Q: What are the sequences, and how does the starting design sit?

A: The target is a STAS/SEC14 domain-containing protein from a Myxococcota bacterium: MLNNYSIQVVENICVVRYHHKPTFSEVLSSINDASNMGEFNRRLWIYEDTADLQSDEIQKVASLCKAKWPVPSKVAIVTPNDHSFGLARMHDVYREQEGVETRVFRTEIEAIVWLSNDNSMRNP

The starting design is a 68-residue minibinder: MDSRKPFEEALRELRERASHFADDRDKRALRKFLREQSRRIREEGSEEEAEEFRRIEAAVKFLLALRR

This is the structural model for those sequences.
């Protein structure tokens, strides 16, 4: 559609998919939209190409994420590209958030497997 | 049990197919492969193999729902 991203909720995981490299504004917009879908402690962010954020922009994104999801969380980030610098910057957003476990994956299936190993799934 | 690859290789193939499907034909093939492995596990799998399969099966079903 007109949006560079789509948001789905599947089995209590909030999934944001970017169709093109997002701008800073689109990252902020997507966070606000995702938070308005409900409170989810497992989130999946799927990129084709990661955002090029400056250091001050990374801090603003991290602050917004902390404000929107203050509870312990698992966050999976998917990018098929071997852009280690972009991955390192996105890791910076999440690594210092207390109570947030973040991992980066090359494929959606690997991210989903990791998110599904949570006790919030049906356990015996 | 057949003379083909061990169960671990079937799981590896399932992950590979789930990583790279592009169209409805690939989705149908993945669903078919998943169904075939589910039947095999029910008939021949150990409890440990069945538990491992269920985890990946749930994830593949999640992925198919996401990519609908």
């Amino acid at each position: 559609m007109l949006n560079n991203y789509s948001i789905q909720v599947v089995e209590n995981i909030c999934v944001v998919r970017y169709h093109h490299k997002p701008t800073f504004s689109e990252v902020l917009s997507s966070i606000n939209d995702a938070s308005n879908m409900g409170e989810f402690n497992r989130r999946l962010w799927i990129y084709e190409d990661t955002a090029d954020l400056q250091s001050d922009e990374i801090q603003k994104v991290a602050s917004l994420c902390k404000a929107k999801w203050p509870v312990p969380s698992k966050v999976a980030i998917v990018t098929p590209n071997d852009h280690s610098f972009g991955l390192a910057r996105m890791h910076d957003v999440y690594r210092e958030q207390e109570g947030v476990e973040t991992r980066v994956f090359r494929t959606e299936i690997e991210a989903i497997v990791w998110l599904s190993n949570d006790n919030s799934m049906r356990n015996p | 049990m057949d003379s083909r690859k061990p169960f671990e290789e079937a799981l590896r193939e399932l992950r590979e197919r789930a990583s790279h499907f592009a169209d409805d034909r690939d989705k149908r093939a993945l669903r078919k492969f998943l169904r075939e492995q589910s039947r095999r596990i029910r008939e021949e799998g150990s409890e440990e193999e069945a538990e491992e399969f269920r985890r990946i099966e749930a994830a593949v079903k999640f992925l198919l729902a996401l990519r609908r």

No binder here has been made or tested; all structures and outcomes are computed.

The binder's third helix supplies most of the contacts. Its Ile56, Ala59 and Leu63 cover a target helix bearing Ile109, Ile112 and Val113, while Phe62 and Leu66 reach target strands around Val10 and Val15. Binder Arg67 forms a salt bridge with target Glu108 but lies near the like-charged Arg17. From the binder's first helix, Ala18 and Ser19 touch target Ile109 and Thr107, respectively. Each mutant is compared with the working design, the best so far.

Q: Does a mutant with asparagine in place of Arg15, leucine in place of Phe62 and tyrosine in place of Arg67 improve binding, or is it a liability?

A: It's a predicted liability. Leu62 loses the ring's contacts with target Ile13 and Val15, and Ile56 leaves target Ile109. That lost packing may outweigh new hydrogen bonds from Asn15 to target Glu110 and from Tyr67 to target Arg17 and Glu108.

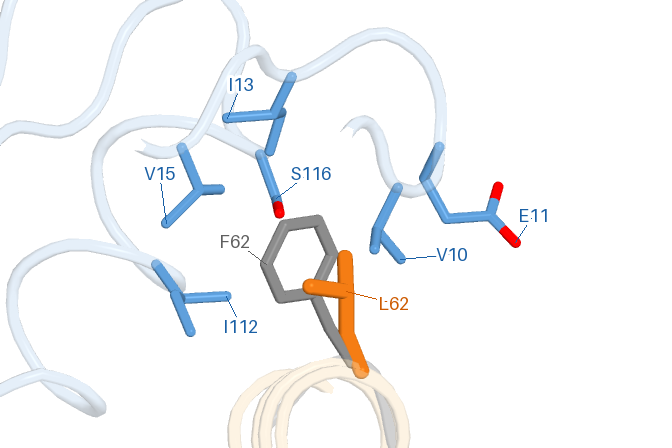
Leucine in place of Phe62 near target Val10, Ile13, Val15 and Ile112, with the old side chain gray, the new one orange and target residues blue. Each close-up shows one of several predicted models, with close polar atoms joined by dashes; the text counts only contacts that most of the models share.

Q: Describe the change in affinity with lysine in place of Arg15, aspartate in place of Ser19 and leucine in place of Phe62.

A: Predicted affinity falls. The first-helix replacements change little, while Leu62 again misses target Ile13 and Val15. The repeat suggests that leucine is too small to span this hydrophobic patch, though neither mutant isolates it.

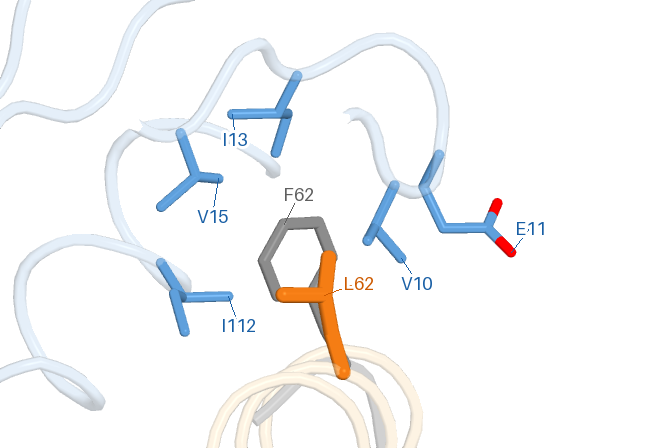
Leucine in place of Phe62, with target Val10, Glu11, Ile13, Val15 and Ile112.

Q: What's the binding outcome of asparagine in place of both Ser19 and Phe62, with arginine in place of Leu66?

A: A large predicted reduction. Asn62 hydrogen-bonds to target Gln8 but keeps only Val10 of its old partners. Arg66 loses target Val15, Asn19 merely grazes the surface, and the binder shifts. Polar side chains probably cover these greasy strands poorly.

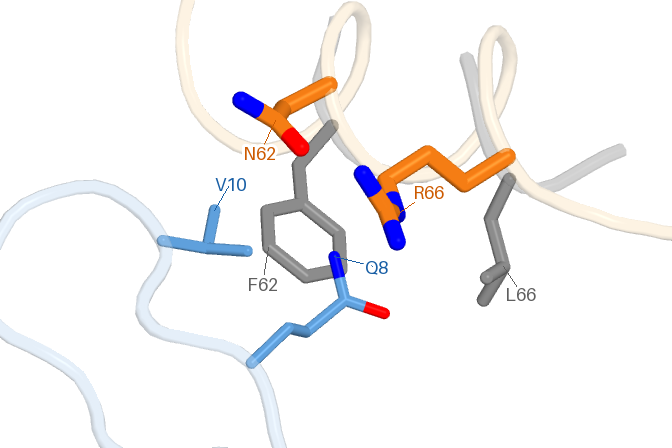
Asparagine in place of Phe62 and arginine in place of Leu66 near target Gln8 and Val10, with the old binder laid onto the new pose.

Q: Would you expect glutamate in place of Arg15, phenylalanine in place of Leu63 and leucine in place of Ala65 to loosen the binder's hold?

A: Yes, the predicted hold loosens greatly. Glu15 puts a negative charge near target Glu110, and Phe63 loses target Ile112. Leu65 gains packing against target Val10, apparently too little to offset repulsion and a poorer fit.

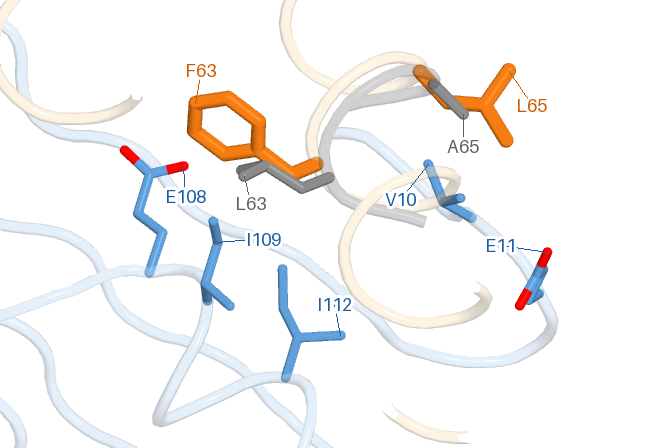
Phenylalanine in place of Leu63 and leucine in place of Ala65, with target Val10, Glu108, Ile109 and Ile112.

Q: If methionine in place of Ser19 and tryptophan in place of Arg67 were the only differences, would binding remain the same?

A: No, it is predicted to decrease sharply. Tryptophan cannot keep the salt bridge to target Glu108, and both replacements add bulk. With no reliable placement for the binder, however, contacts cannot explain the result.

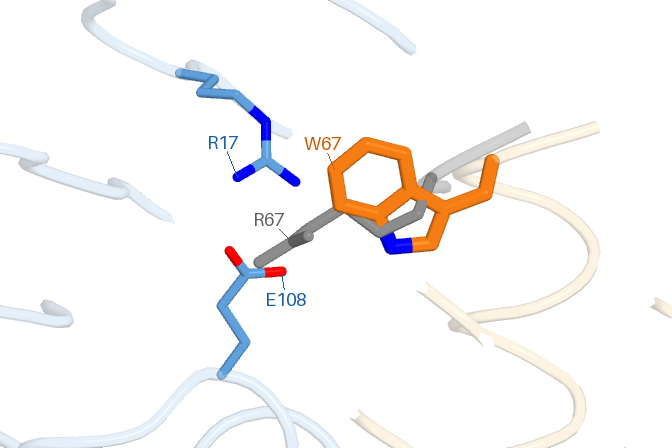
Tryptophan in place of Arg67, with target Arg17 and Glu108.

Q: How should a mutant with arginine in place of Ser19 and lysine in place of both Ile56 and Leu66 rank against the working design?

A: Far below it in predicted binding, with no dependable pose. Ile56 and Leu66 cover target Ile109 and Val15, respectively, and burying charges there would plausibly be costly.

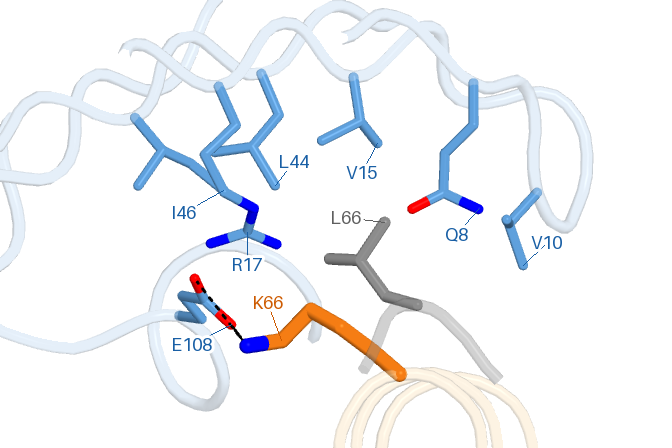
Lysine in place of Leu66, with target Gln8, Val10, Val15 and Arg17.

Q: Do serine in place of Asp23, tyrosine in place of Ile56 and alanine in place of Val60 help binding or hurt it?

A: They improve predicted binding, and all three carry forward into the working design. Where isoleucine meets only target Ile109, Tyr56 also covers Val113 and Glu110 and hydrogen-bonds to the latter. A ring with a polar tip suits this mixed surface and is the likeliest contributor, since loop residue Ser23 makes no steady contact and Ala60 only brushes Ile109. Elsewhere, binder Leu14 gains target Ile109, Leu66 gains a backbone hydrogen bond with target Gln8, and Ser19 leaves target Thr107.

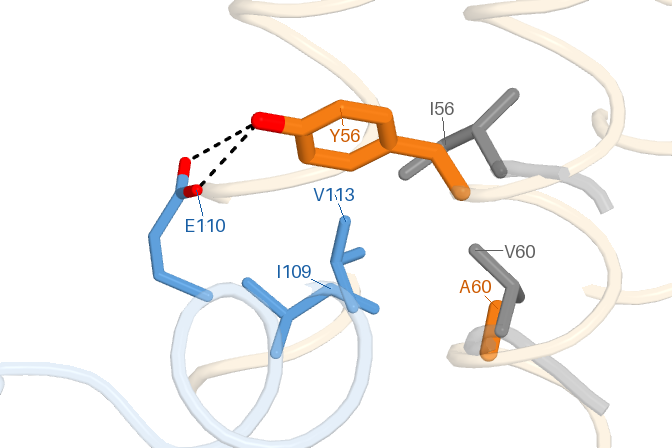
Tyrosine in place of Ile56 and alanine in place of Val60, with target Ile109, Glu110 and Val113.

Q: How does affinity change with methionine in place of Ala18, tyrosine in place of Ala59 and serine in place of Leu66?

A: Predicted affinity falls steeply, and the binder's position becomes uncertain. Ala59 nestles against target Ile109, Ile112 and Val113, where a ring may not fit. Serine would also cover less of the target strands than leucine.

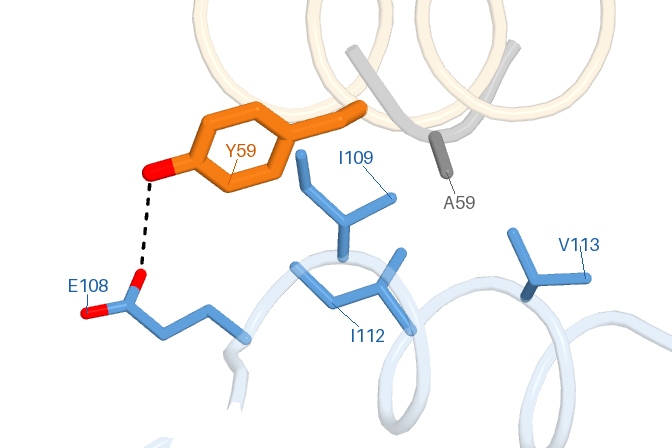
Tyrosine in place of Ala59, with target Ile109, Ile112 and Val113.

Q: What's the outcome of alanine in place of Phe62 and methionine in place of Leu66?

A: A reduction in predicted binding. Ala62 gives up the ring's broad packing and just grazes target Val10 and Glu11. Met66 keeps leucine's packing partners and adds target Ile112, so its flexible chain may partly make up for the missing ring.

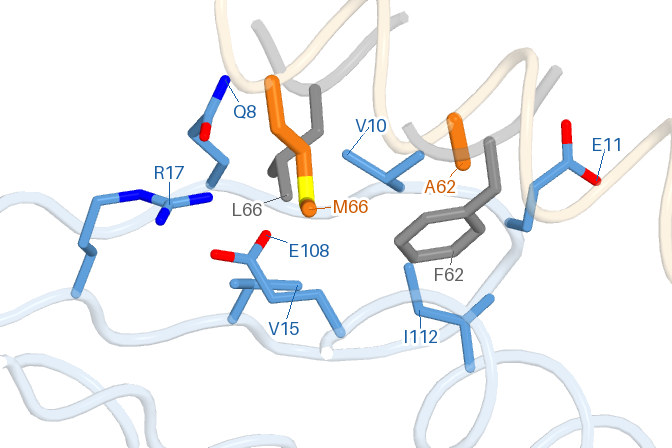
Alanine in place of Phe62 and methionine in place of Leu66, with target Val10, Glu11, Val15 and Ile112.

Q: Would serine in place of Ala59, asparagine in place of Leu63 and tyrosine in place of Leu66 loosen the hold?

A: Yes, markedly, in the prediction. No trustworthy pose emerges to show why. Positions 59 and 63 both cover target Ile109 and Ile112, where polar groups might shed water without finding hydrogen-bond partners.

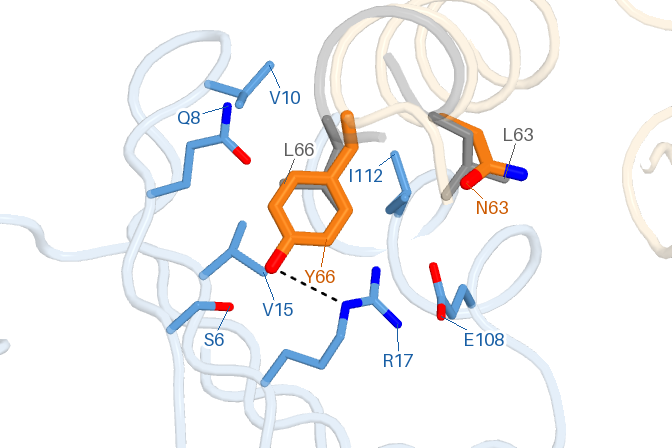
Asparagine in place of Leu63 and tyrosine in place of Leu66, with target Gln8, Val15, Glu108 and Ile112.

Q: With methionine in place of Ala18, asparagine in place of Tyr56 and tyrosine in place of Phe62, would binding stay the same?

A: No, predicted binding would drop a long way. Met18 keeps target Ile109, but Asn56 retains only a faint touch on Val113. Tyr62 hydrogen-bonds to target Glu108 while leaving Glu11 and Ile13. The binder shifts, and Leu63 loses target Glu108 and Ile112, so the new bond may come at the expense of the original fit.

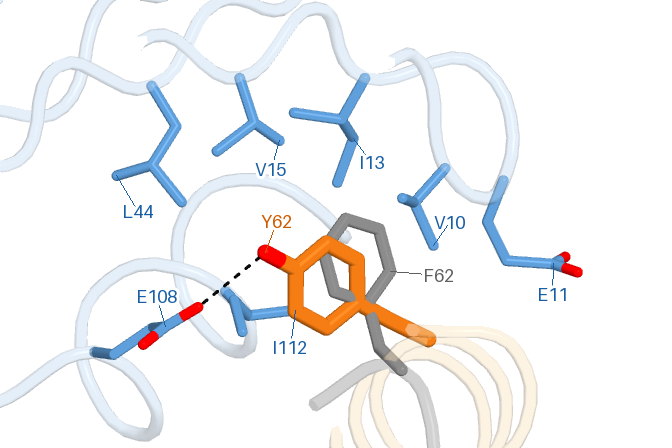
Tyrosine in place of Phe62, with target Val10, Val15, Leu44, Glu108 and Ile112.

Q: Where does a mutant with isoleucine in place of Tyr56, arginine in place of Ala59 and alanine in place of Leu63 rank?

A: Far below the working design in predicted binding, with no credible docking arrangement. Isoleucine cannot make tyrosine's hydrogen bond to target Glu110. Arg59 may crowd the target helix, while Ala63 would leave it less covered.

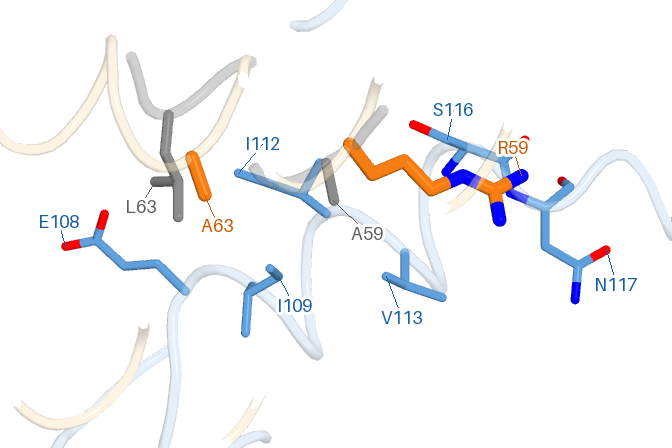
Arginine in place of Ala59 and alanine in place of Leu63, with target Glu108, Ile109, Ile112 and Val113.

Q: Are leucine in place of Tyr56 and arginine in place of Phe62 an improvement or a liability?

A: A serious predicted liability. Leu56 holds only target Ile109. Arg62 gains a salt bridge with target Glu11 and a hydrogen bond to Ser116, but abandons Ile13 and Val15. Those polar links apparently cannot make up for losing both rings.

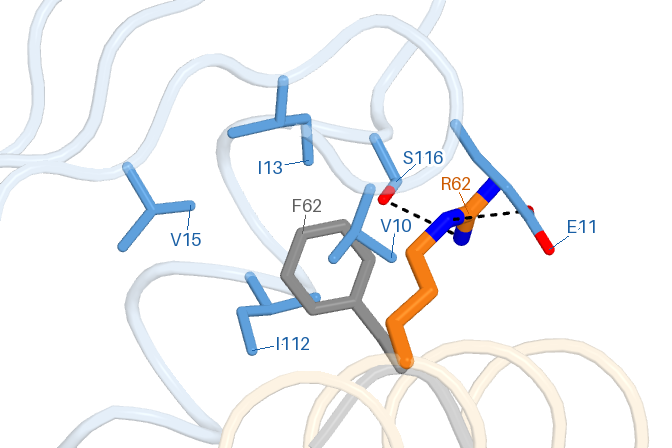
Arginine in place of Phe62, with target Glu11, Ile13, Val15 and Ser116.

Q: Describe the effect of proline in place of Leu14, threonine in place of Ala59 and tyrosine in place of Leu66.

A: Predicted affinity falls sharply. Pro14 loses target Ile109 and may distort the first helix, while Thr59 keeps only target Val113. Tyr66 adds target Ile112 and a hydrogen bond to Arg17, but the pose shifts. Target Glu110 loses both its hydrogen bond with Tyr56 and a salt bridge that Arg15 makes in the working design.

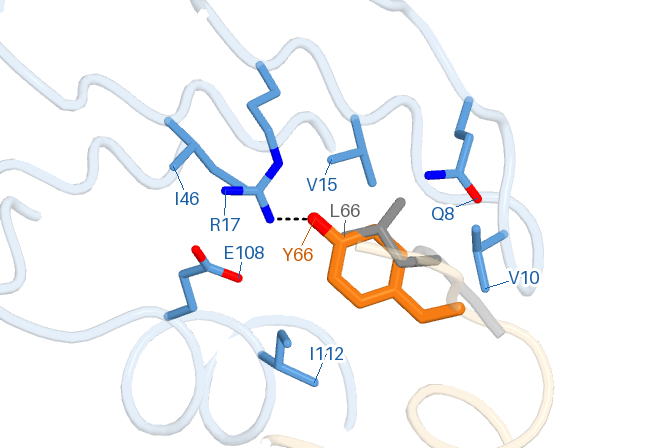
Tyrosine in place of Leu66, with target Gln8, Val10, Val15, Arg17 and Ile112.

Q: What comes of methionine in place of the binder's Arg17 and arginine in place of Tyr56?

A: A large reduction in predicted binding. Binder position 17 has no steady target contact either way, so suspicion falls on Arg56. It only skims target Ile109 and Val113 and, despite its charge, forms no salt bridge with Glu110. Leu63 also loses target Ile109.

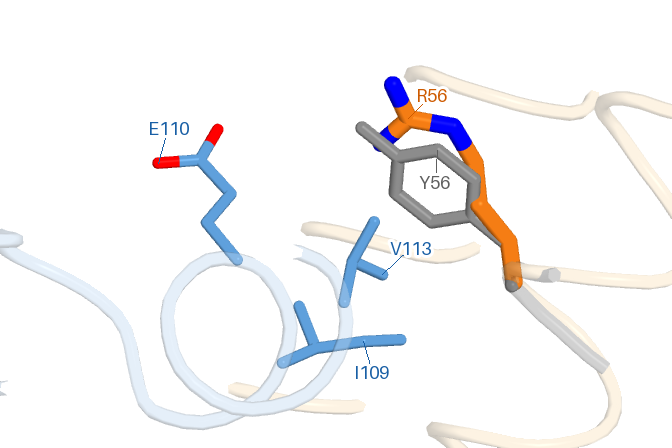
Arginine in place of Tyr56, with target Ile109, Glu110 and Val113.

Q: Would you expect proline in place of Ala60, phenylalanine in place of Leu63 and histidine in place of Arg67 to loosen the hold?

A: Yes, the predicted hold is far weaker, and the pose is too uncertain to read. Proline could kink the main binding helix, phenylalanine may fit poorly, and mostly neutral histidine is unlikely to keep the salt bridge with target Glu108.

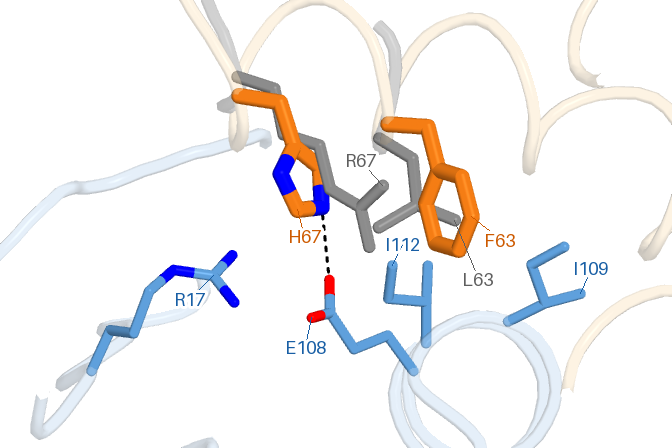
Phenylalanine in place of Leu63 and histidine in place of Arg67, with target Arg17, Glu108, Ile109 and Ile112.

Q: If leucine in place of Phe62 and alanine in place of Leu66 were the only differences, would binding hold steady?

A: No, it is predicted to decrease greatly. Leu62 misses target Ile13 and Val15. Ala66 keeps the backbone hydrogen bond with target Gln8 but loses its packing on Gln8, Val10 and Val15. Shrinking both neighbours probably leaves the strands too bare.

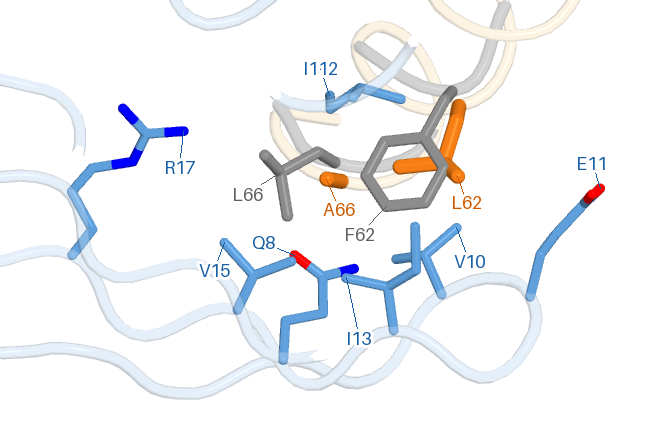
Leucine in place of Phe62 and alanine in place of Leu66, with target Gln8, Val10, Ile13 and Val15.

Q: How should a mutant with lysine in place of Ala65 and tyrosine in place of Arg67 rank against the working design?

A: Above it in predicted binding, and both replacements are kept. Where alanine hardly reaches the target, Lys65 lies against Val10 and forms a salt bridge with Glu11. Tyr67 gives up a salt bridge but removes the like-charge pairing with target Arg17, packing against and hydrogen-bonding to both Arg17 and Glu108. It makes those same contacts in the weaker mutant with Asn15 and Leu62, so neither replacement earns sole credit.

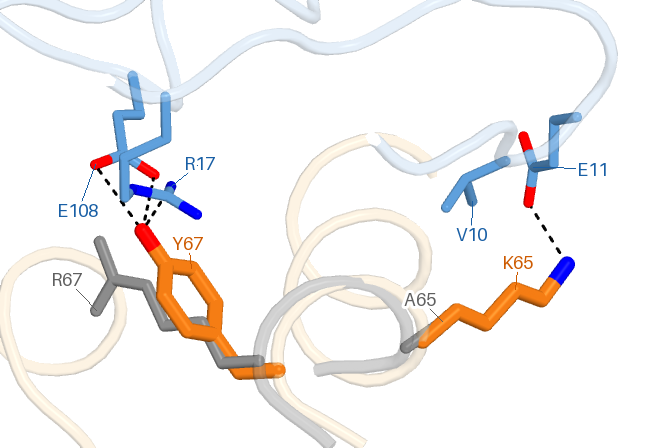
Lysine in place of Ala65 and tyrosine in place of Arg67, with target Val10, Glu11, Arg17 and Glu108.

Q: Which design is best overall?

A: That mutant, which carries Ser23, Tyr56, Ala60, Lys65 and Tyr67. Its predicted binding is far better than the starting design's, and its modelled interface is confident: MDSRKPFEEALRELRERASHFASDRDKRALRKFLREQSRRIREEGSEEEAEEFRRYEAAAKFLLKLYR

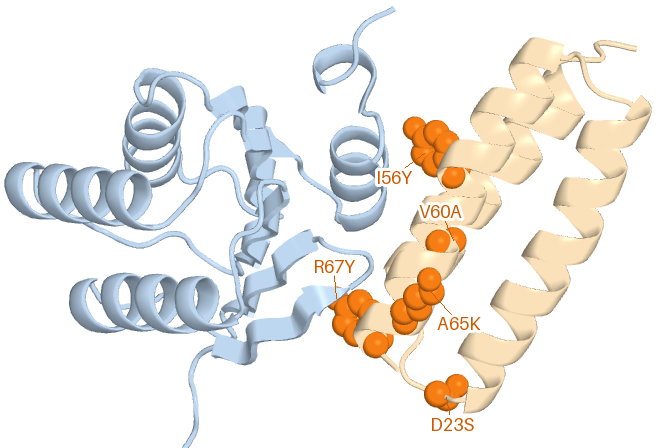
The final complex, with the target pale blue, the binder pale orange and side chains that differ from the start as orange spheres.

Q: What does this target want from a binder?

A: The predictions favor a hydrophobic centre on the binder's third helix: small Ala59 and aliphatic Leu63 against target Ile109 and Ile112, Phe62 spanning Val10, Ile13, Val15 and Ile112, and a sizeable nonpolar residue such as Leu66 over Val15. Leu14 and Ala18 add cover on target Ile109 from the first helix.

At the rim, they favor side chains matched to the target's charges: Tyr56 and Arg15 for Glu110, Lys65 for Glu11, and Tyr67 for the Arg17 and Glu108 pair.

They disfavor losing the ring at binder position 56 or 62, enlarging 59, putting polar or charged groups in the centre, placing an acid near target Glu110, and introducing helix prolines. Because every mutant combines replacements, each single-position preference remains an inference.